The target is a putative excise from a viral metagenome.

Target sequence: MGTDRKNWKIIKASSERNLKLFQVAECIGMTAPTFNRSINGKRPFTIDEKRSLSKLFRIPQKKLFAADNENE

Starting antibody Fv, with heavy (H:) and light (L:) chains each numbered sequentially: VH: EVQLVESGGGLVQPKGSLKLSCAASGFTFSDYNMNWVRQAPGKGLEWVARIEDKDDNYVTYYADSVKDRFTISRDDSQSMLYLQMNNLKTEDTAMYYCVRRLFNYWGQGTSVTVSS VL: DIQMTQSPASLSASVGETVTITCRASGNIGLLLAWFQQKQGKSPQLLVYNVNILDDGVPSRFSGSGSGTQYSLKINSLQPEDFGSYYCQHFKSTLYTFGGGTKLEIK

Modelled complex:
Amino acid sequence: MGTDRKNWKIIKASSERNLKLFQVAECIGMTAPTFNRSINGKRPFTIDEKRSLSKLFRIPQKKLFAADNENE
Amino acid sequence: EVQLVESGGGLVQPKGSLKLSCAASGFTFSDYNMNWVRQAPGKGLEWVARIEDKDDNYVTYYADSVKDRFTISRDDSQSMLYLQMNNLKTEDTAMYYCVRRLFNYWGQGTSVTVSS
Amino acid sequence: DIQMTQSPASLSASVGETVTITCRASGNIGLLLAWFQQKQGKSPQLLVYNVNILDDGVPSRFSGSGSGTQYSLKINSLQPEDFGSYYCQHFKSTLYTFGGGTKLEIK
Repeated sequence: MGTDRKNWKIIKASSERNLKLFQVAECIGMTAPTFNRSINGKRPFTIDEKRSLSKLFRIPQKKLFAADNENE
Repeated sequence: EVQLVESGGGLVQPKGSLKLSCAASGFTFSDYNMNWVRQAPGKGLEWVARIEDKDDNYVTYYADSVKDRFTISRDDSQSMLYLQMNNLKTEDTAMYYCVRRLFNYWGQGTSVTVSS
Repeated sequence: DIQMTQSPASLSASVGETVTITCRASGNIGLLLAWFQQKQGKSPQLLVYNVNILDDGVPSRFSGSGSGTQYSLKINSLQPEDFGSYYCQHFKSTLYTFGGGTKLEIK
């Protein structure tokens, strides 16, 4: 429960900006199917995909992709 | 550093064929869709073709102006992108650029002249 | 296919002026709009993507704006190195399309 690694911070950031996940994929040059595989933990995001998400959401990459460490 | 280096341009007669190459380095080539963009002398930019990466099964897309005459392909083991151009027309005369996904990296271009 | 109409086709301006270049899409492209600069004899370079996100190293005197079908690139306080050609591009759907370009010349 507290160790969920399904990229919930990306889902949250998308929702806060009224962007559907397929729109986020388009903004960073990914297809929706491949983006969904990454969101569901079946494919890691590449370094450039992480950078693109960080720029799109204006959230530092370290914060956006940090593991769920509630003690930090 | 990301580098894209095109080659294979030259002078060719109408209805002839030519194959362009682009050597990629400095990144994991198989993770990126790749594009060709051309620019006729004194004219604007025209997107020509795209090939998706391995994760999207290398699906290809073409501008209507080149469909059925041009074939985009790639060799991920050699980090090479290709454009096979058949049945060339004078309006295909242009500088041809190799371009990586998100269009933030462009090669220097290779010149193709289709003339009698 | 979504067509891009870019205006003006050419523009003369002096160093220090502020200029605006516009693109209109024939359909809604949302955030999927980029701007490129091309200096004579060189490859195009990305300036702005997703409407208003500056690429790395692009001076803050460049700014992008717009939504839906209407988009603008603004260049404040033109510098000598800003003269050249500018292109918009949409990347909505499977076919990408560039605008016709704007040549920015020294007055």

Every structure and binding outcome here is a computed best guess, not a measurement.

## Variant 1

Q: H: and L: residues belong to the binder, where L:Y49 rests against target K55 and L:N50 hydrogen-bonds to the backbone of target C27. Is L:Y49R/L:N50G harmful or helpful?

A: Very harmful, apparently: no reliable complex is predicted, and the starting design remains the baseline. Arginine may repel target K55, while glycine has no side chain to offer C27.

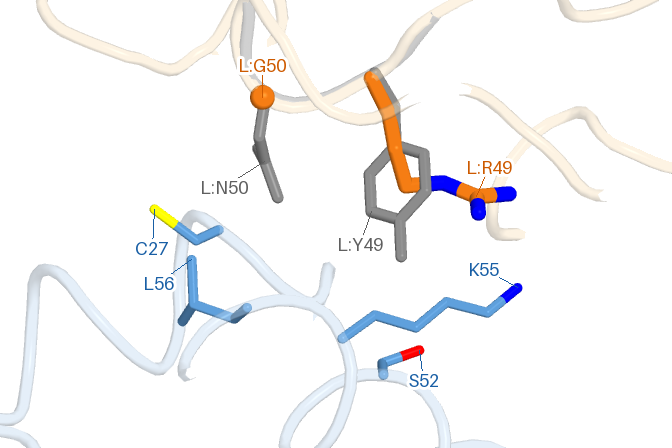
L:Y49R/L:N50G overlaid on the baseline pose, with old side chains gray, new ones orange, and target C27, S52, K55 and L56 blue. Dashes in these pictures mark polar contacts in a single prediction; the text counts only contacts that most of the models share.

## Variant 2

Q: H:N33 grazes target G29, and L:F91 grazes target E26 and C27. Is H:N33R/L:F91R a gain-of-affinity change?

A: Yes, predicted affinity improves, and this becomes the baseline. H:R33 hydrogen-bonds to the target's G29 backbone, while L:R91 finds no lasting partner. H:R101 trades its contact with target G29 and salt bridge to E49 for a hydrogen bond to the I28 backbone. Arginine's reach plausibly suits this stretch of backbone, though neither mutation is tested alone.

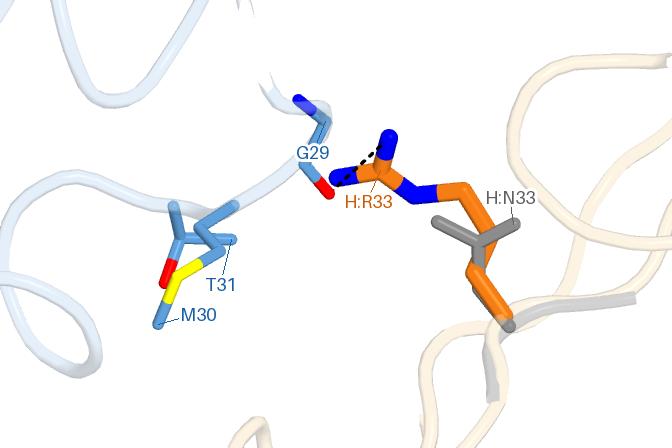
H:N33R beside target G29, M30 and T31.

## Variant 3

Q: H:R101 bonds to the target's I28 backbone, L:L32 lies against target E26 and C27, and L:N52 brushes target R58. What happens to binding with H:R101A/L:L32N/L:N52Q?

A: Predicted binding deteriorates sharply, leaving no dependable pose. Removing the arginine and making the leucine polar may leave the target's E26 to I28 segment poorly held.

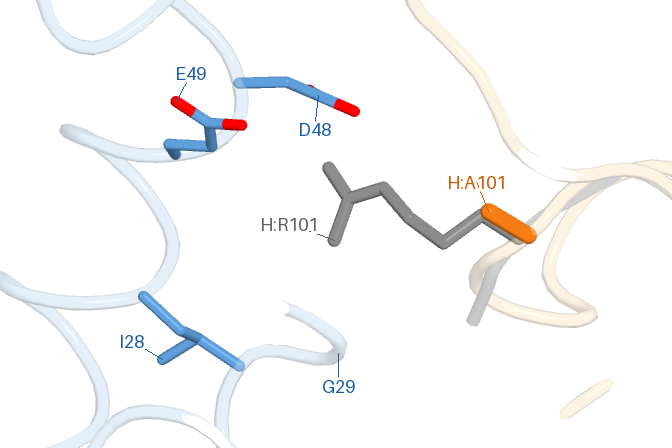
H:R101A overlaid on the baseline pose near target I28, G29, D48 and E49.

## Variant 4

Q: H:D55 makes a backbone hydrogen bond to target R37 and a salt bridge to R43, while L:Y96 has no stable contact. Is binding gained or reduced with H:D55E/L:Y96W?

A: Reduced, in the prediction. The longer H:E55 pairs with both arginines, and L:W96 remains unengaged. However, H:D31 leaves target T46, and L:K92 loses its salt bridge to target E26. These losses may outweigh the local gain.

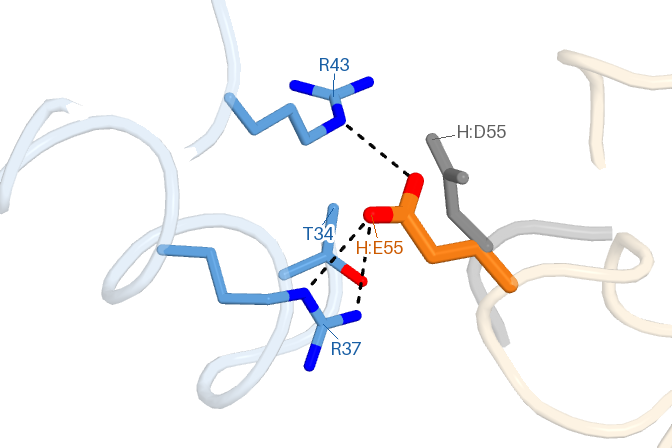
H:D55E beside target T34, R37 and R43.

## Variant 5

Q: H:R33 bonds to the target's G29 backbone, and H:D55 engages target R37 and R43. True or false: compared with the baseline, H:R33N/H:D55E changes binding very little.

A: False; modelled binding deteriorates. H:E55 again bridges both arginines, but the hydrogen bonds to target G29 and I28 disappear, as does the T46 contact. Extra charge pairing seemingly cannot replace that hold.

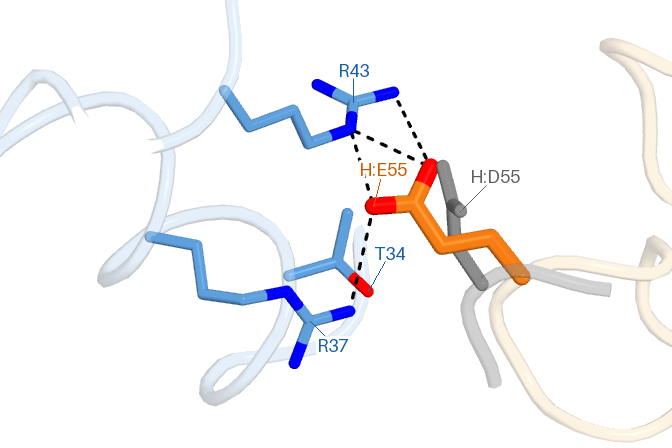
H:D55E with target T34, R37 and R43.

## Variant 6

Q: H:D56 hydrogen-bonds to target T31 and T34, and L:L32 covers target E26 and C27. Is H:D56L/L:L32G harmful or helpful?

A: Very harmful, by prediction, with no trustworthy complex. Leucine's side chain cannot hydrogen-bond to threonines, and glycine removes a packing surface. Either could be responsible.

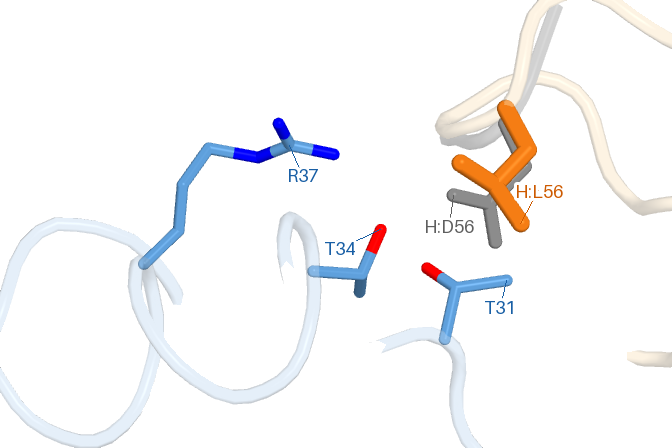
H:D56L overlaid on the baseline pose near target T31, T34 and R37.

## Variant 7

Q: H:E52 skims target T31, H:D55 holds target R37 and R43, and L:R91 has no regular partner. Is H:E52M/H:D55E/L:R91F a gain-of-affinity change?

A: No, it reduces predicted affinity. H:M52 and L:F91 make only glancing contact, while H:E55 pairs with both arginines. As in variant 4, the target T46 contact and E26 salt bridge are lost, which may explain the decline.

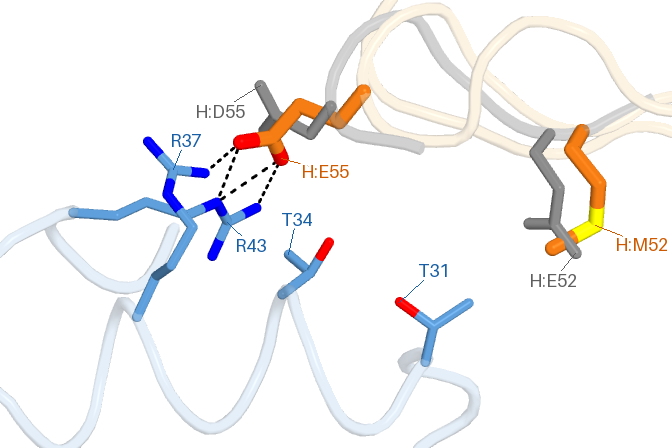
H:E52M/H:D55E beside target T31, T34, R37 and R43.

## Variant 8

Q: H:D55 meets target R37 and R43, L:L32 sits on target E26 and C27, and L:N52 just reaches target R58. What happens when the binder carries H:D55E/L:L32K/L:N52Y?

A: Binding is expected to deteriorate greatly, and no convincing pose emerges. Lysine might seem a good partner for target E26, but this spot may need leucine's nonpolar bulk. The accompanying mutations leave that uncertain.

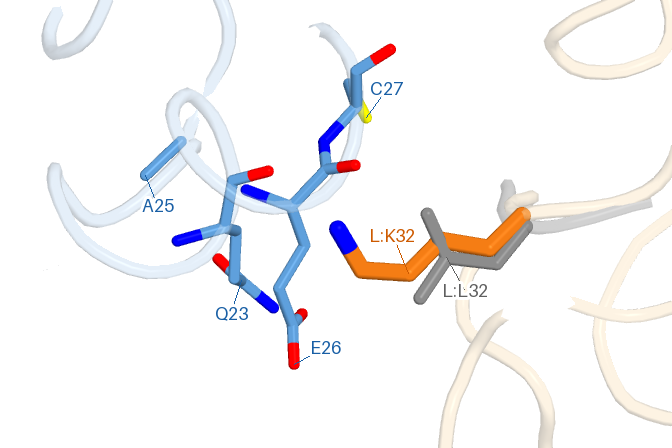
L:L32K overlaid on the baseline pose near target Q23, A25, E26 and C27.

## Variant 9

Q: L:L31 leans on target C27, and L:I53 on target K55 and L56. Is binding gained or reduced with L:L31V/L:I53A?

A: Greatly reduced, as modelled. L:V31 scarcely reaches target C27, L:A53 loses steady contact, and both the E26 salt bridge and the I28 hydrogen bond go. The smaller side chains are probably too short to seat the light chain.

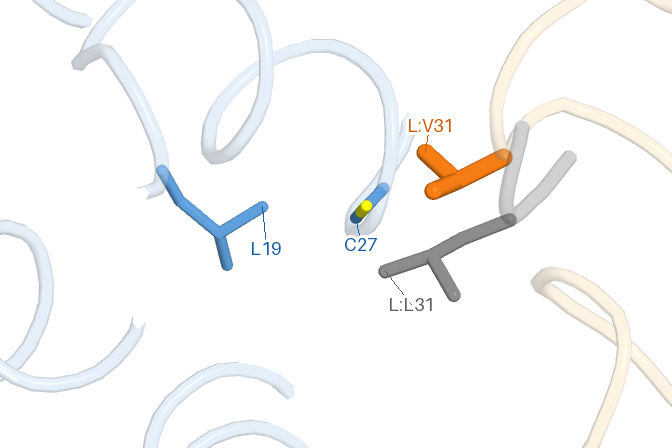
L:L31V beside target L19 and C27.

## Variant 10

Q: H:D55 and L:D56 form salt bridges with target R43 and K55 respectively, while H:L102 brushes target I28, G29 and S52. True or false: H:D55N/H:L102A/L:D56N changes binding very little.

A: False; predicted binding falls steeply, with no reliable complex. Asparagine keeps roughly the shape of aspartate without its charge, so lost attraction is a likely cause. The shortened leucine may contribute too.

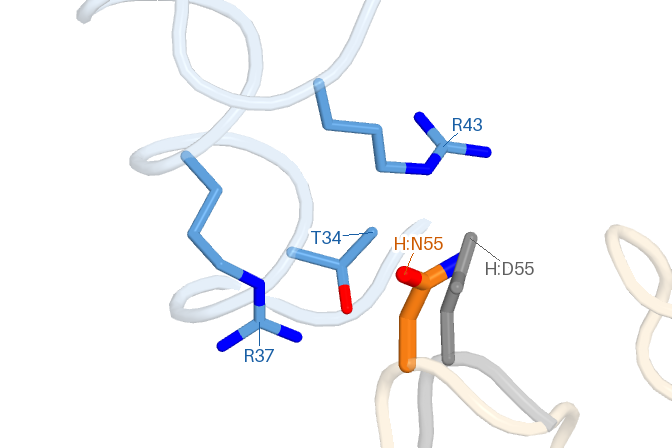
H:D55N beside target T34, R37 and R43.

## Variant 11

Q: H:R33 bonds to target G29, H:L102 lightly meets target I28, G29 and S52, and L:K92 pairs with target E26. Is H:R33N/H:L102M/L:K92R harmful or helpful?

A: Harmful, the prediction suggests. H:M102 settles against target I28, L:R92 keeps the salt bridge, and H:R101 regains target E49. Yet the backbone bonds to G29 and I28 vanish, as in variant 5, again pointing to the value of H:R33.

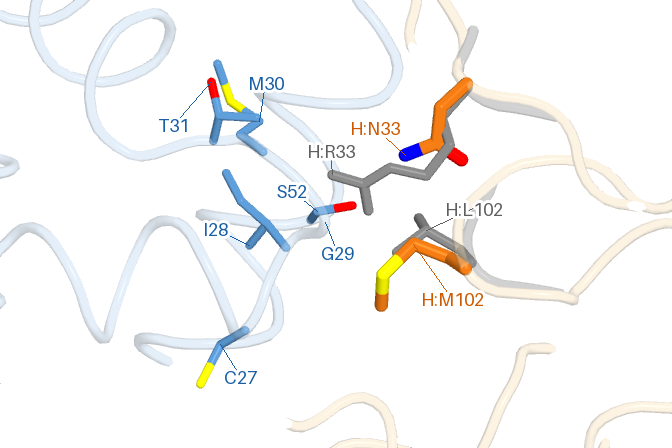
H:R33N/H:L102M beside target C27 through T31 and S52.

## Variant 12

Q: H:L102 only grazes target I28, G29 and S52, and the framework residue L:Y49 grazes target K55. Is H:L102E/L:Y49H a gain-of-affinity change?

A: No, predicted affinity is about the same, so the baseline stays. H:E102 skims target D48 and L:H49 skims target K55, while H:R101 swaps its I28 bond for contact with G29 and an E49 salt bridge. Such lightly engaged positions seem to tolerate some substitutions.

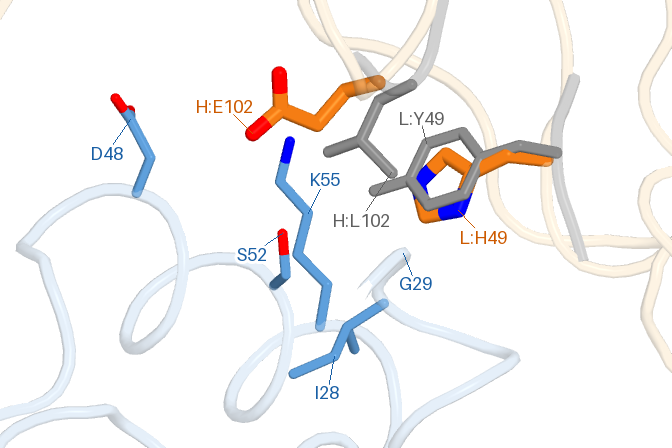
H:L102E/L:Y49H beside target I28, G29, D48, S52 and K55.

## Variant 13

Q: H:E52 brushes target T31, H:D56 bonds to target T31 and T34, and L:K92 pairs with target E26. What happens to binding with H:E52T/H:D56S/L:K92D?

A: Computed binding deteriorates severely, and the pose becomes uncertain. The charge reversal probably repels target E26, and serine may be too short for the threonines.

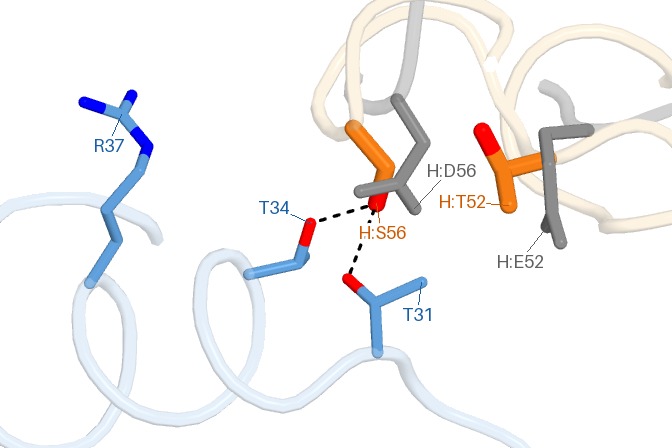
H:E52T/H:D56S overlaid on the baseline pose near target T31, T34 and R37.

## Variant 14

Q: H:D53 and L:L95 have no lasting target contact, while H:D55 engages target R37 and R43. Is binding gained or reduced with H:D53I/H:D55E/L:L95V?

A: Gained, in the prediction, and all three mutations join the baseline. H:I53 lightly touches target T34 and R43, H:E55 preserves the aspartate's interactions, and L:V95 stays unengaged. H:R33 and H:R101 close onto target G29, and L:L31 onto target L19, although H:Y32 and H:R100 lose their polar bonds to target D48.

Since H:D55E also appears in losing variants, its companions may make the difference, perhaps by adjusting how the loops sit. Their sparse contacts do not settle the matter.

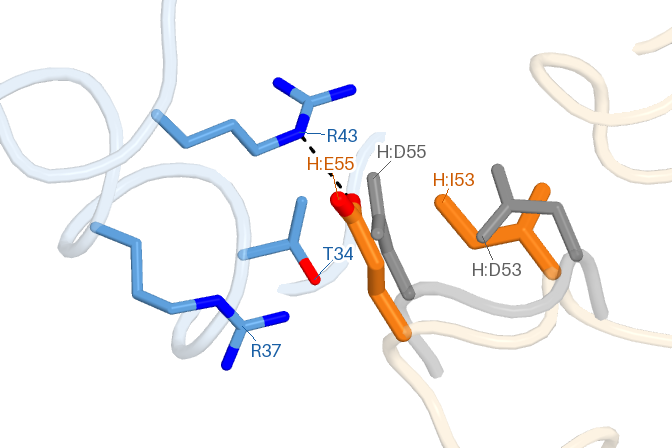
H:D53I/H:D55E beside target T34, R37 and R43.

## Variant 15

Q: In this baseline, L:L31 rests on target L19 and C27, and L:R91 now hydrogen-bonds to the backbone of target E26 and C27. True or false: L:L31K/L:R91P changes binding very little.

A: False; predicted binding deteriorates greatly. L:K31 keeps target L19 but loses C27, L:P91 makes no lasting contact, and the L:K92 salt bridge breaks. Proline cannot donate hydrogen bonds and may also distort CDR-L3.

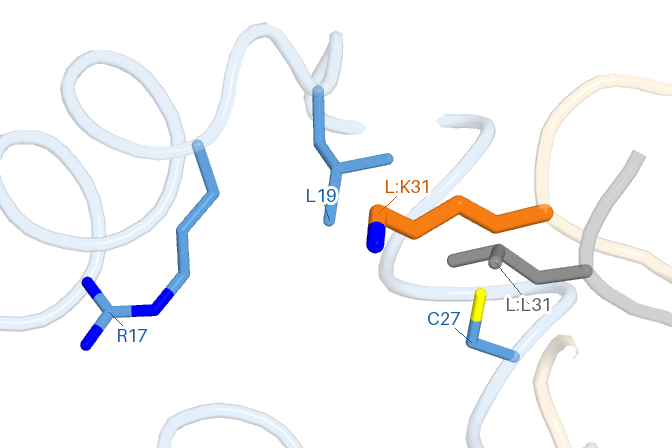
L:L31K beside target R17, L19 and C27.

## What the target wants

The best design is variant 14, carrying H:N33R/H:D53I/H:D55E/L:F91R/L:L95V. It is predicted to bind far better than the start, with a confidently modelled interface.

Final sequence: VH: EVQLVESGGGLVQPKGSLKLSCAASGFTFSDYRMNWVRQAPGKGLEWVARIEIKEDNYVTYYADSVKDRFTISRDDSQSMLYLQMNNLKTEDTAMYYCVRRLFNYWGQGTSVTVSS VL: DIQMTQSPASLSASVGETVTITCRASGNIGLLLAWFQQKQGKSPQLLVYNVNILDDGVPSRFSGSGSGTQYSLKINSLQPEDFGSYYCQHRKSTVYTFGGGTKLEIK

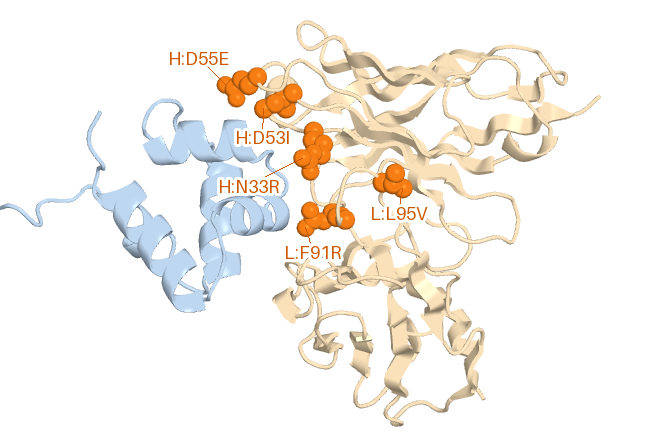
The whole final complex, with the target pale blue, the binder pale orange and side chains that differ from the start as orange spheres.

The predictions favor a binder that grips the target's backbone from E26 to G29, where a helix gives way to a loop. The arginines H:R33, H:R101 and L:R91 and the amide of L:N50 supply the hydrogen bonds. Full-sized nonpolar side chains appear to support them: L:L31 and L:L32 around target C27, and L:I53 against target K55.

Around this center, they favor complementary polar groups: acids at H:55 and L:56 for target R43 and for R51 and K55 respectively, H:D56 for target T31 and T34, and a positive charge at L:92 for target E26. H:D31 and H:Y32 add packing against target T46 and D48.

They disfavor shrinking the light chain's nonpolar contacts or making them polar, neutralizing or reversing paired charges, and removing the side chains that bond to the target's backbone. Because every variant combines mutations, these patterns are better supported than any verdict on a single residue.